# Fitting an antibody to an acyl dehydratase

How can an antibody cover a surface where greasy side chains lie among charged groups and exposed backbone? It must bury the nonpolar parts while offering partners to the polar groups that lose their water. This site on an acyl dehydratase from Alphaproteobacteria poses that problem across strands, loops and a helical patch.

Target sequence: MQSDRPLALGPFRLRVDPARAAAYAQETGGDGASVPLAYPAIWLAEPSLFSAVRDLCDQRDVVPVHESQSFSYDAPLVAGESYDLSVTMSSEETPPRLTMIGTVATPQGEPCARIETILRLVPRAGFGSAS

Starting antibody Fv: VH: EVQLVESGGGLVQPGGSLRLSCAASGFTISFYNMNWVRQAPGKGLEWVGQIANRSAGGTTHYAESVKGRFTISRDDSKNSLYLQMNSLKTEDTAVYYCAREPTRLVNLEWYWGQGTTVTVSS VL: DIVMTQTPLSLSVTPGQPASISCKSSQSLLNLLGLDMLNWVLQKPGQSPQRLIYEASKRDSGVPDRFSGSGSGTDFTLKISRVEAEDVGVYYCMQDLRLITFGQGTKLEIK

Modelled complex:
């Protein structure tokens, strides 16, 4: 088997901050009244969650390079509301990749969204040593 | 508070079937890998099978001793885990535990139910 | 399948004396983060199992510091520095790297 078993992270209870959602909507050209579809990407970048990605990259001496991101929705996110984000993390060796699958649900378990982030893992020796 | 409550155990003849239930409260069951673990009288713990969390695809996995006879399922609307046991053998006699597997970063604890007893006997 | 082998399968210990249990896995238990996915679980008489140690050496909350775990890769040890009466039960090593596998168990008794 070429990949490890997916590592489960979370669930994390996260709130859609109305001010942050409005600011993000302006940066991405939204109408300002609804939560941008890409908003959950902000949660994947939170230091508490992203630490797992950082630890993996440090251990393997690699730099994560964003390759793709996709979102699918069963229900829109609502500003001011809290959600549970569950994440699984898995890796491949050929080519070296890290895949993160996030599922977002209400605290009652009603599904809202799925987030897929794929990071290409590039040897640090060719990156960051002179930065 | 996290709780897991197993039910559905009982006496059944060899070749029979039985369905165990595990009602979860205090957490959303689909976010966790959920396991069945059994213990025959006077014997050690034996892993039976697992259903993976939704982010991992909700796939099921089984110990060789039960593969093809047992089926794990999850009903997210009822926040419940099930074990369908078919073609039961006397060797399947055990206390069956439902268990929530910990995750990384948060939710670092295992939770176990109280167990439900299955007796397979003529 | 990962096979977990415990030794000894039975211990009889005078109170206040140390105890040591060995666990070997048929393959490395290091995960993608470089953490050993090896757990020590105690089942006291008449109770559900309870975890004592995770990631080979980390104590769960409320576990006395007389319990310590060590080892990496395939070889692991649980030590109890001073055995007490409440420590009686069956100790299992358990891997959770690839699904779950338990060792055979080590029954600890007070003599």
């Amino acid at each position: 088997m070429q990949s490890d078993r997916p590592l489960a992270l979370g669930p994390f209870r996260l709130r859609v901050d109305p001010a942050r959602a409005a600011a993000y909507a302006q940066e991405t050209g939204g109408d300002g009244a609804s939560v941008p579809l890409a908003y959950p990407a902000i949660w994947l970048a939170e230091p508490s969650l992203f630490s797992a990605v950082r630890d993996l990259c440090d251990q393997r001496d690699v730099v994560p390079v964003h390759e793709s991101q996709s979102f699918s929705y069963d229900a829109p996110l609502v500003a001011g509301e809290s959600y549970d984000l569950s994440v699984t993390m898995s890796s491949e060796e050929t080519p070296p990749r890290l895949t993160m699958i996030g599922t977002v649900a209400t605290p009652q378990g009603e599904p809202c969204a799925r987030i897929e982030t794929i990071l290409r893992l590039v040897p640090r020796a060719g990156f960051g040593s002179a930065s | 508070e996290v709780q897991l409550v197993e039910s559905g155990g009982g006496l059944v003849q060899p070749g029979g079937s039985l369905r165990l239930s595990c009602a979860a409260s205090g957490f959303t069951i689909s976010f966790y890998n959920m396991n069945w673990v059994r213990q025959a009288p006077g014997k050690g713990l034996e892993w039976v099978g697992q259903i993976a969390n939704r982010s991992a695809g909700g796939t099921t996995h089984y110990a060789e001793s039960v593969k093809g006879r047992f089926t794990i399922s999850r009903d997210d609307s009822k926040n419940s885990l099930y074990l369908q046991m078919n073609s039961l053998k006397t060797e399947d006699t055990a206390v069956y535990y439902c268990a929530r597997e910990p995750t990384r970063l948060v939710n670092l604890e295992w939770y176990w139910g109280q167990g439900t007893t299955v007796t397979v006997s003529s | 399948d990962i096979v977990m082998t415990q030794t000894p399968l039975s211990l009889s210990v005078t109170p206040g004396q140390p105890a040591s249990i060995s666990c070997k896995s048929s393959q490395s238990l290091l995960n993608l983060l470089g953490l050993d996915m090896l757990n020590w679980v105690l089942q006291k008489p008449g109770q559900s199992p309870q975890r004592l140690i995770y990631e080979a050496s980390k104590r769960d909350s409320g576990v006395p510091d007389r319990f310590s775990g060590s080892g990496s890769g395939t070889d692991f040890t649980l030590k109890i520095s001073r055995v007490e009466a409440e420590d009686v039960g069956v100790y299992y090593c358990m891997q959770d790297l690839r699904l779950i596998t338990f060792g055979q168990g080590t029954k600890l008794e007070i003599k």

All structures and outcomes here come from computation, and none is measured experimentally. Numbering is sequential along each chain. Each mutant is compared with the parent sequence, the best design up to that point.

## 1. Heavy-chain F31Y and Y32F

Problem: What happens when heavy-chain F31Y and Y32F move a hydroxyl between neighboring rings in CDR-H1?

Solution: Predicted affinity decreases sharply, and the parent sequence stays. Heavy-chain F31 rests against target P11, D84, S86 and A105, while heavy-chain Y32 also meets P11. The mutant cannot be placed reliably, so its contacts offer no explanation, and neither replacement can be blamed alone.

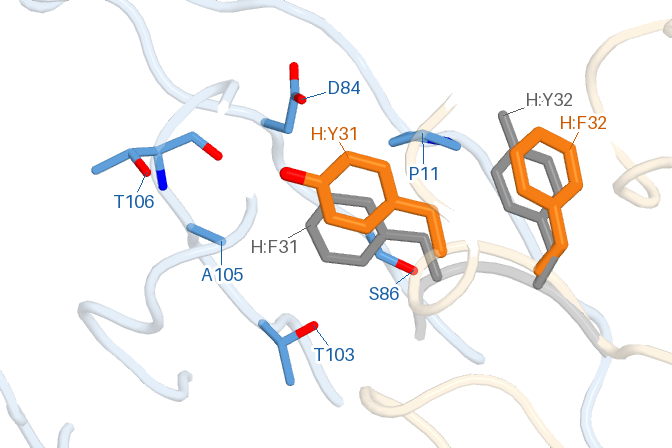
Heavy-chain F31Y and Y32F are overlaid on the parent pose, with old side chains gray, new ones orange, and target residues including P11, D84 and A105 blue. In every panel, a dashed line is a polar contact in that particular model; the description keeps to bonds found in a majority of the models.

## 2. Heavy-chain A56M and T103R

Problem: How do the longer side chains of heavy-chain A56M and T103R fare?

Solution: The pair is computed to be strongly unfavorable and is dropped. Heavy-chain A56 only grazes target T88, but heavy-chain T103 in CDR-H3 lies along target A8, L9 and G10 and hydrogen-bonds to the G10 backbone. Arginine may be too long for that close fit, although the mutant has no dependable pose and methionine could also contribute.

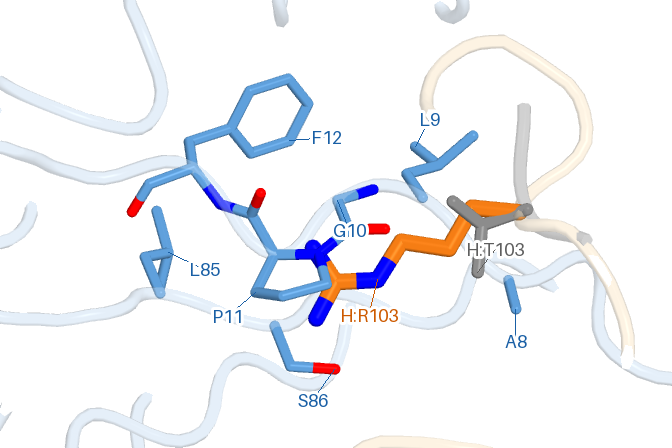
Heavy-chain T103R is overlaid on the parent pose near target A8, L9 and G10.

## 3. Light-chain L33H

Problem: Can histidine stand in for leucine in light-chain L33H?

Solution: This replacement is expected to hurt badly, so leucine remains. In CDR-L1 it contacts target L7 and L56, a nonpolar patch. The mutant's binding geometry is uncertain, but a polar ring plausibly pays to shed water there without gaining a partner.

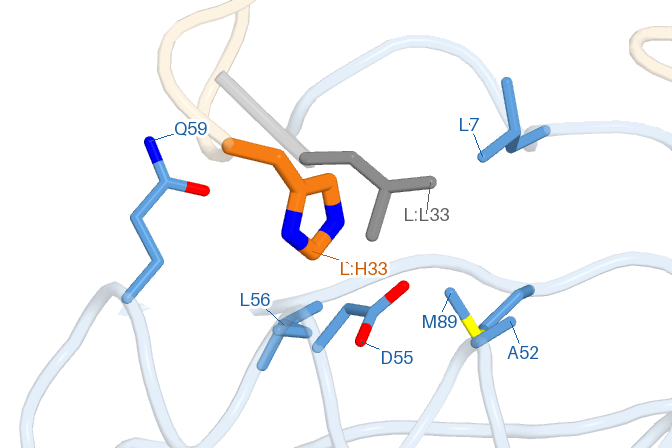
Light-chain L33H is overlaid on the parent pose near target L7, A52 and L56.

## 4. Heavy-chain F31I

Problem: What does heavy-chain F31I do by trading a ring for a branched hydrocarbon?

Solution: Predicted affinity decreases greatly, and phenylalanine is retained. Its ring spans target P11, D84, S86 and A105, whereas the mutant has no trustworthy placement. Hydrophobicity alone seems insufficient, perhaps because isoleucine lacks the ring's reach and flat face.

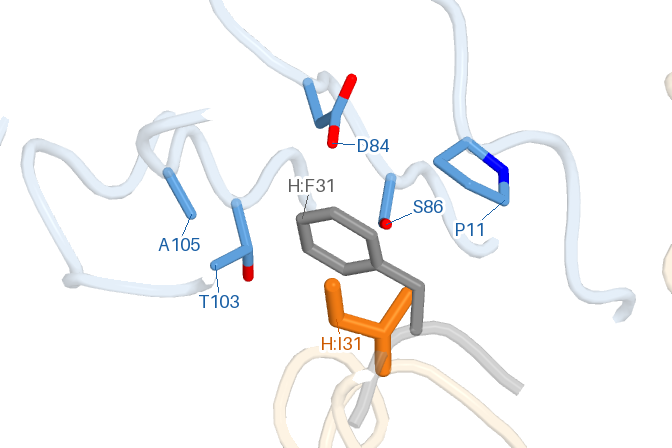
Heavy-chain F31I is shown with target P11, D84, S86 and A105.

## 5. Heavy-chain S55L

Problem: How does the interface respond to heavy-chain S55L in CDR-H2?

Solution: The change is computed to be highly unfavorable and is set aside. The serine sits against target T88 and hydrogen-bonds to target T103 and the backbone of target S86. Leucine is bulkier and its side chain cannot form such bonds. Either difference could matter, and no reliable mutant structure distinguishes them.

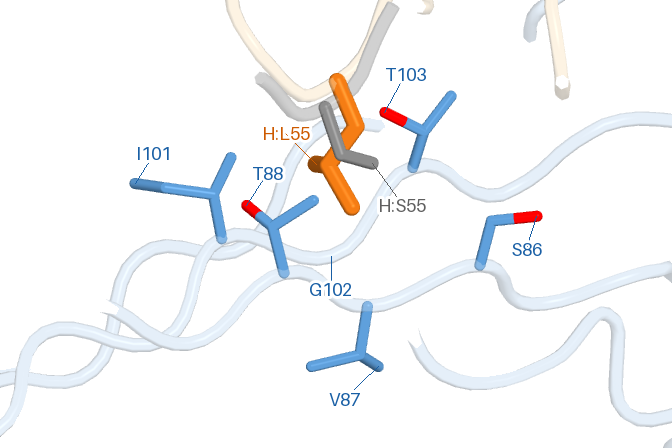
Heavy-chain S55L is shown with target S86, T88 and T103.

## 6. Heavy-chain V106F

Problem: What comes of adding nonpolar surface to CDR-H3 with heavy-chain V106F?

Solution: A large decrease in predicted affinity follows, so valine stays. It fits against target G10 and F12, and because glycine has no side chain, this is a close approach to the backbone. A phenyl ring may not have room, though the mutant's own contacts are unresolved.

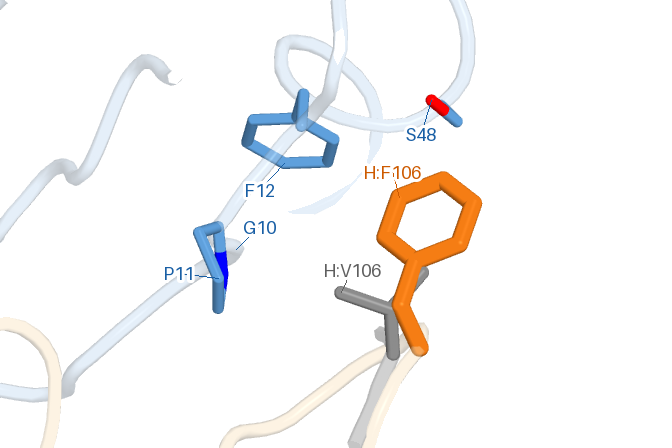
Heavy-chain V106F is shown with target G10, P11 and F12.

## 7. Heavy-chain S55Q

Problem: Does a polar replacement, heavy-chain S55Q, behave differently from leucine?

Solution: It too is expected to hurt severely and is discarded. Glutamine can form hydrogen bonds, but no credible pose shows it replacing serine's bonds to target S86 and T103. Since both larger residues fare poorly, limited space is a reasonable inference.

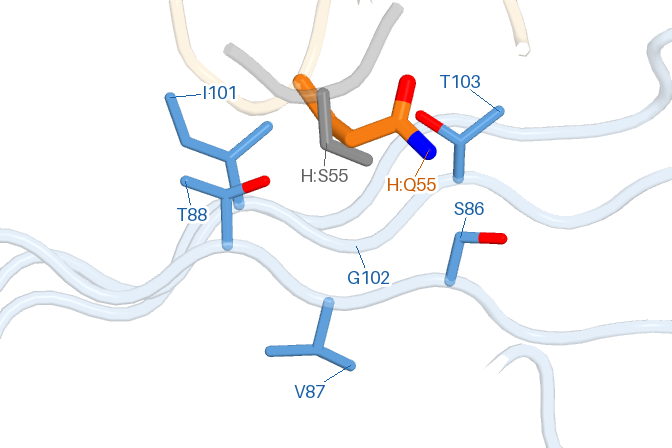
Heavy-chain S55Q is shown with target S86, T88 and T103.

## 8. Heavy-chain T28I

Problem: What is the effect of heavy-chain T28I in CDR-H1?

Solution: Predicted affinity increases, and this mutant becomes the parent sequence. Threonine only brushes target P107 and G109, while isoleucine settles against target Q108 and G109. It keeps threonine's branched shape but reaches farther, which probably lets it cover more of this loop.

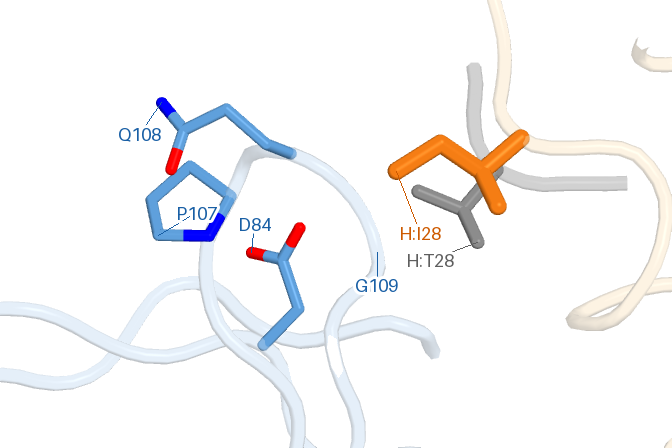
Heavy-chain T28I is shown with target P107, Q108 and G109.

## 9. Light-chain L32Y

Problem: How does an aromatic side chain fare in light-chain L32Y?

Solution: Predicted affinity is essentially unchanged, and leucine is kept. Leucine contacts target L7 and L56, with its backbone hydrogen-bonded to target R60. Tyrosine instead contacts target D4, L7 and S91, bonds to the target M89 backbone, and bonds through its own backbone to D4.

Elsewhere, heavy-chain N53 gains a hydrogen bond to target T88, heavy-chain R104 meets target L7, and light-chain D96 forms a salt bridge with target R5. Gains and losses apparently cancel.

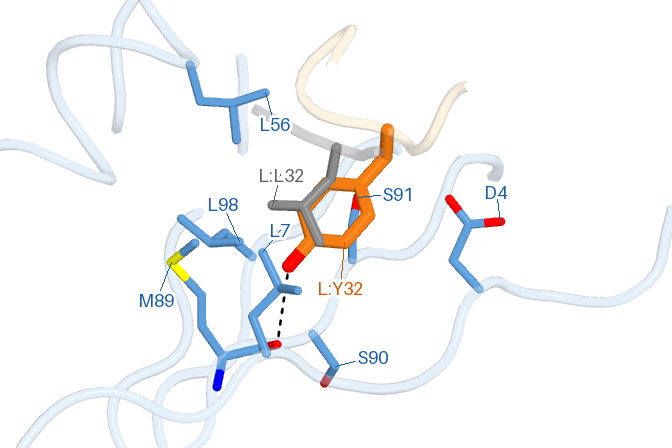
Light-chain L32Y is shown with target D4, L7, L56, M89 and S91.

## 10. Heavy-chain Y32P

Problem: What happens when heavy-chain Y32P puts proline into CDR-H1?

Solution: The result is computed to be very unfavorable, so tyrosine stays. Its ring leans on target P11, and the mutant finds no convincing arrangement. Proline removes the aromatic surface and restricts the backbone, which might also displace neighboring heavy-chain F31.

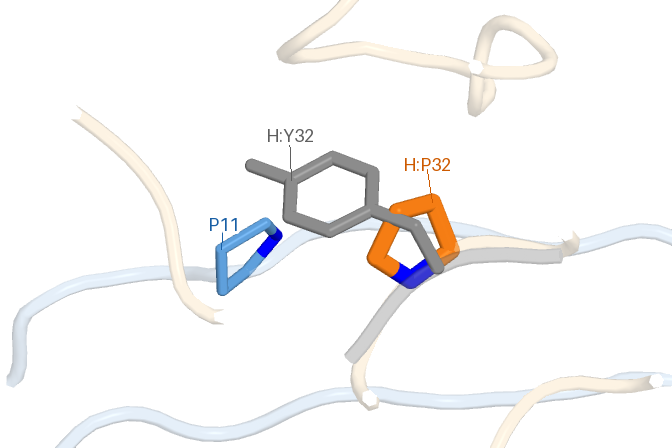
Heavy-chain Y32P is shown with target P11.

## 11. Light-chain L99N

Problem: What does light-chain L99N do by making CDR-L3 more polar?

Solution: It is expected to help and joins the parent sequence. Leucine skims target Q2 and R5, and asparagine only skims R5. Meanwhile, the light-chain R98 backbone gains a hydrogen bond to R5 and heavy-chain A56 meets target T88, although heavy-chain I28 loses target Q108. Asparagine's own contacts do not explain the benefit, which may come from a shift in how the loop sits.

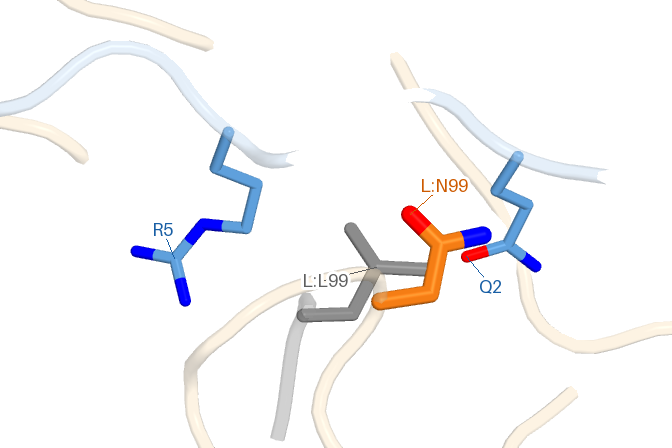
Light-chain L99N is shown with target Q2 and R5.

## 12. Light-chain L32F and N99D

Problem: What follows when light-chain L32F adds a ring and N99D adds a negative charge?

Solution: The pair is computed to be roughly neutral and is not carried forward. Phenylalanine keeps contact with target L7 and M89, trades L56 for S90, S91 and L98, and moves its backbone hydrogen bond from target R60 to D4. Aspartate remains at the fringe of target R5, without a salt bridge.

Heavy-chain N53 gains a hydrogen bond to target T88, but backbone bonds from heavy-chain S55 to T88 and light-chain R98 to R5 disappear. These exchanges may balance out.

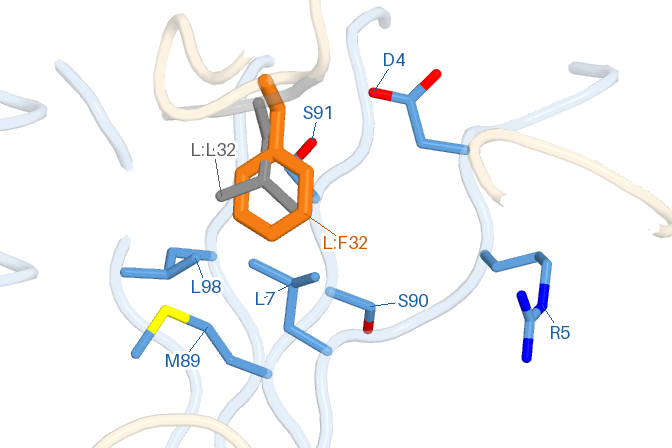
Light-chain L32F is shown with target D4, L7, M89, S91 and L98.

## 13. Heavy-chain F31Y and N53V

Problem: How does heavy-chain F31Y fare when paired with heavy-chain N53V?

Solution: Predicted affinity increases, and both replacements enter the parent sequence. Tyrosine preserves the ring's contacts with target P11, D84 and A105, adding hydrogen bonds to D84 and the target T106 backbone. Valine, like asparagine, makes only glancing contact with target A8 and T88.

Heavy-chain I28 regains target Q108, heavy-chain A56 loses target T88, and heavy-chain S55 exchanges its hydrogen bonds to target S86 and T103 for close packing. Tyrosine's new bonds are an appealing explanation, but neither replacement is tested alone. The contrast with mutant 1 suggests that the surrounding sequence matters.

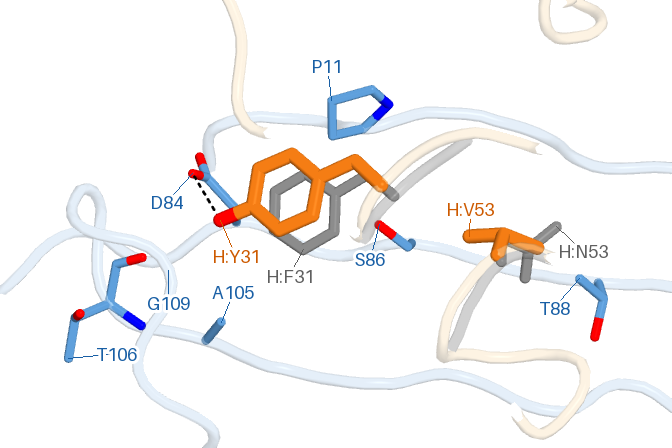
Heavy-chain F31Y and N53V are shown with target P11, D84, T88, A105 and T106.

## 14. Heavy-chain Y31R and light-chain L33S

Problem: What results from combining heavy-chain Y31R with light-chain L33S?

Solution: Predicted affinity decreases steeply, and the parent sequence stands. Arginine keeps target P11 and the T106 backbone bond and forms a salt bridge with target D84, but it loses target A105 and approaches positively charged target R13. Serine touches target L56 in place of leucine's partners, L7 and A52.

Heavy-chain I28 loses target Q108 and G109, and heavy-chain S55 loses target S86. Heavy-chain A56 gains target P6 and T88, and the light-chain L32 backbone bonds to target D4. Charge repulsion, lost nonpolar contact or both may outweigh the gains.

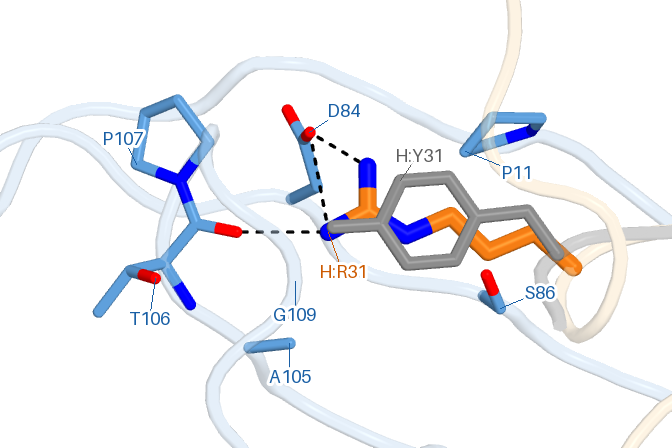
Heavy-chain Y31R is shown with target P11, D84, A105 and T106.

## What this target wants

The best design is mutant 13, carrying heavy-chain T28I, F31Y and N53V with light-chain L99N. Its predicted affinity is far above that of the start, and its interface is modelled with confidence.

Final sequence: VH: EVQLVESGGGLVQPGGSLRLSCAASGFIISYYNMNWVRQAPGKGLEWVGQIAVRSAGGTTHYAESVKGRFTISRDDSKNSLYLQMNSLKTEDTAVYYCAREPTRLVNLEWYWGQGTTVTVSS VL: DIVMTQTPLSLSVTPGQPASISCKSSQSLLNLLGLDMLNWVLQKPGQSPQRLIYEASKRDSGVPDRFSGSGSGTDFTLKISRVEAEDVGVYYCMQDLRNITFGQGTKLEIK

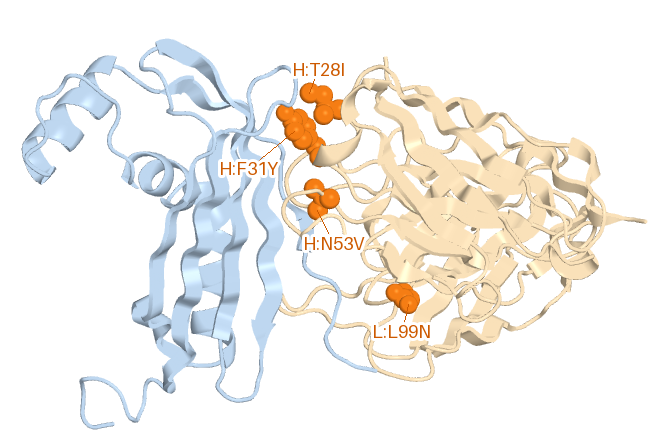
The whole final complex shows the target in pale blue, the binder in pale orange, and side chains that differ from the start as orange spheres.

In CDR-H1, the predictions favor aromatic rings at heavy-chain 31 and 32 over target P11. The best design has tyrosine at both, with the first bonding to target D84 and T106, and isoleucine at heavy-chain 28 against target Q108 and G109. In CDR-H2, they favor a small serine at heavy-chain 55 beside target T88.

Heavy-chain T103, R104, L105 and V106 follow the target from A8 to F12 with hydrogen bonds to its backbone and nonpolar contacts, and compact side chains appear preferable at 103 and 106. Salt bridges join heavy-chain E101 to target R5 and light-chain R98 to target D4. The light chain does best with leucine at 33 against target L7, tolerates leucine or an aromatic ring at 32, and prefers asparagine to leucine at 99.

The predictions argue against extra bulk at heavy-chain 55 and 106, loss of either CDR-H1 ring, and polar residues at light-chain 33. Arginine at heavy-chain 31 or 103 is also suspect, though that evidence comes only from paired replacements.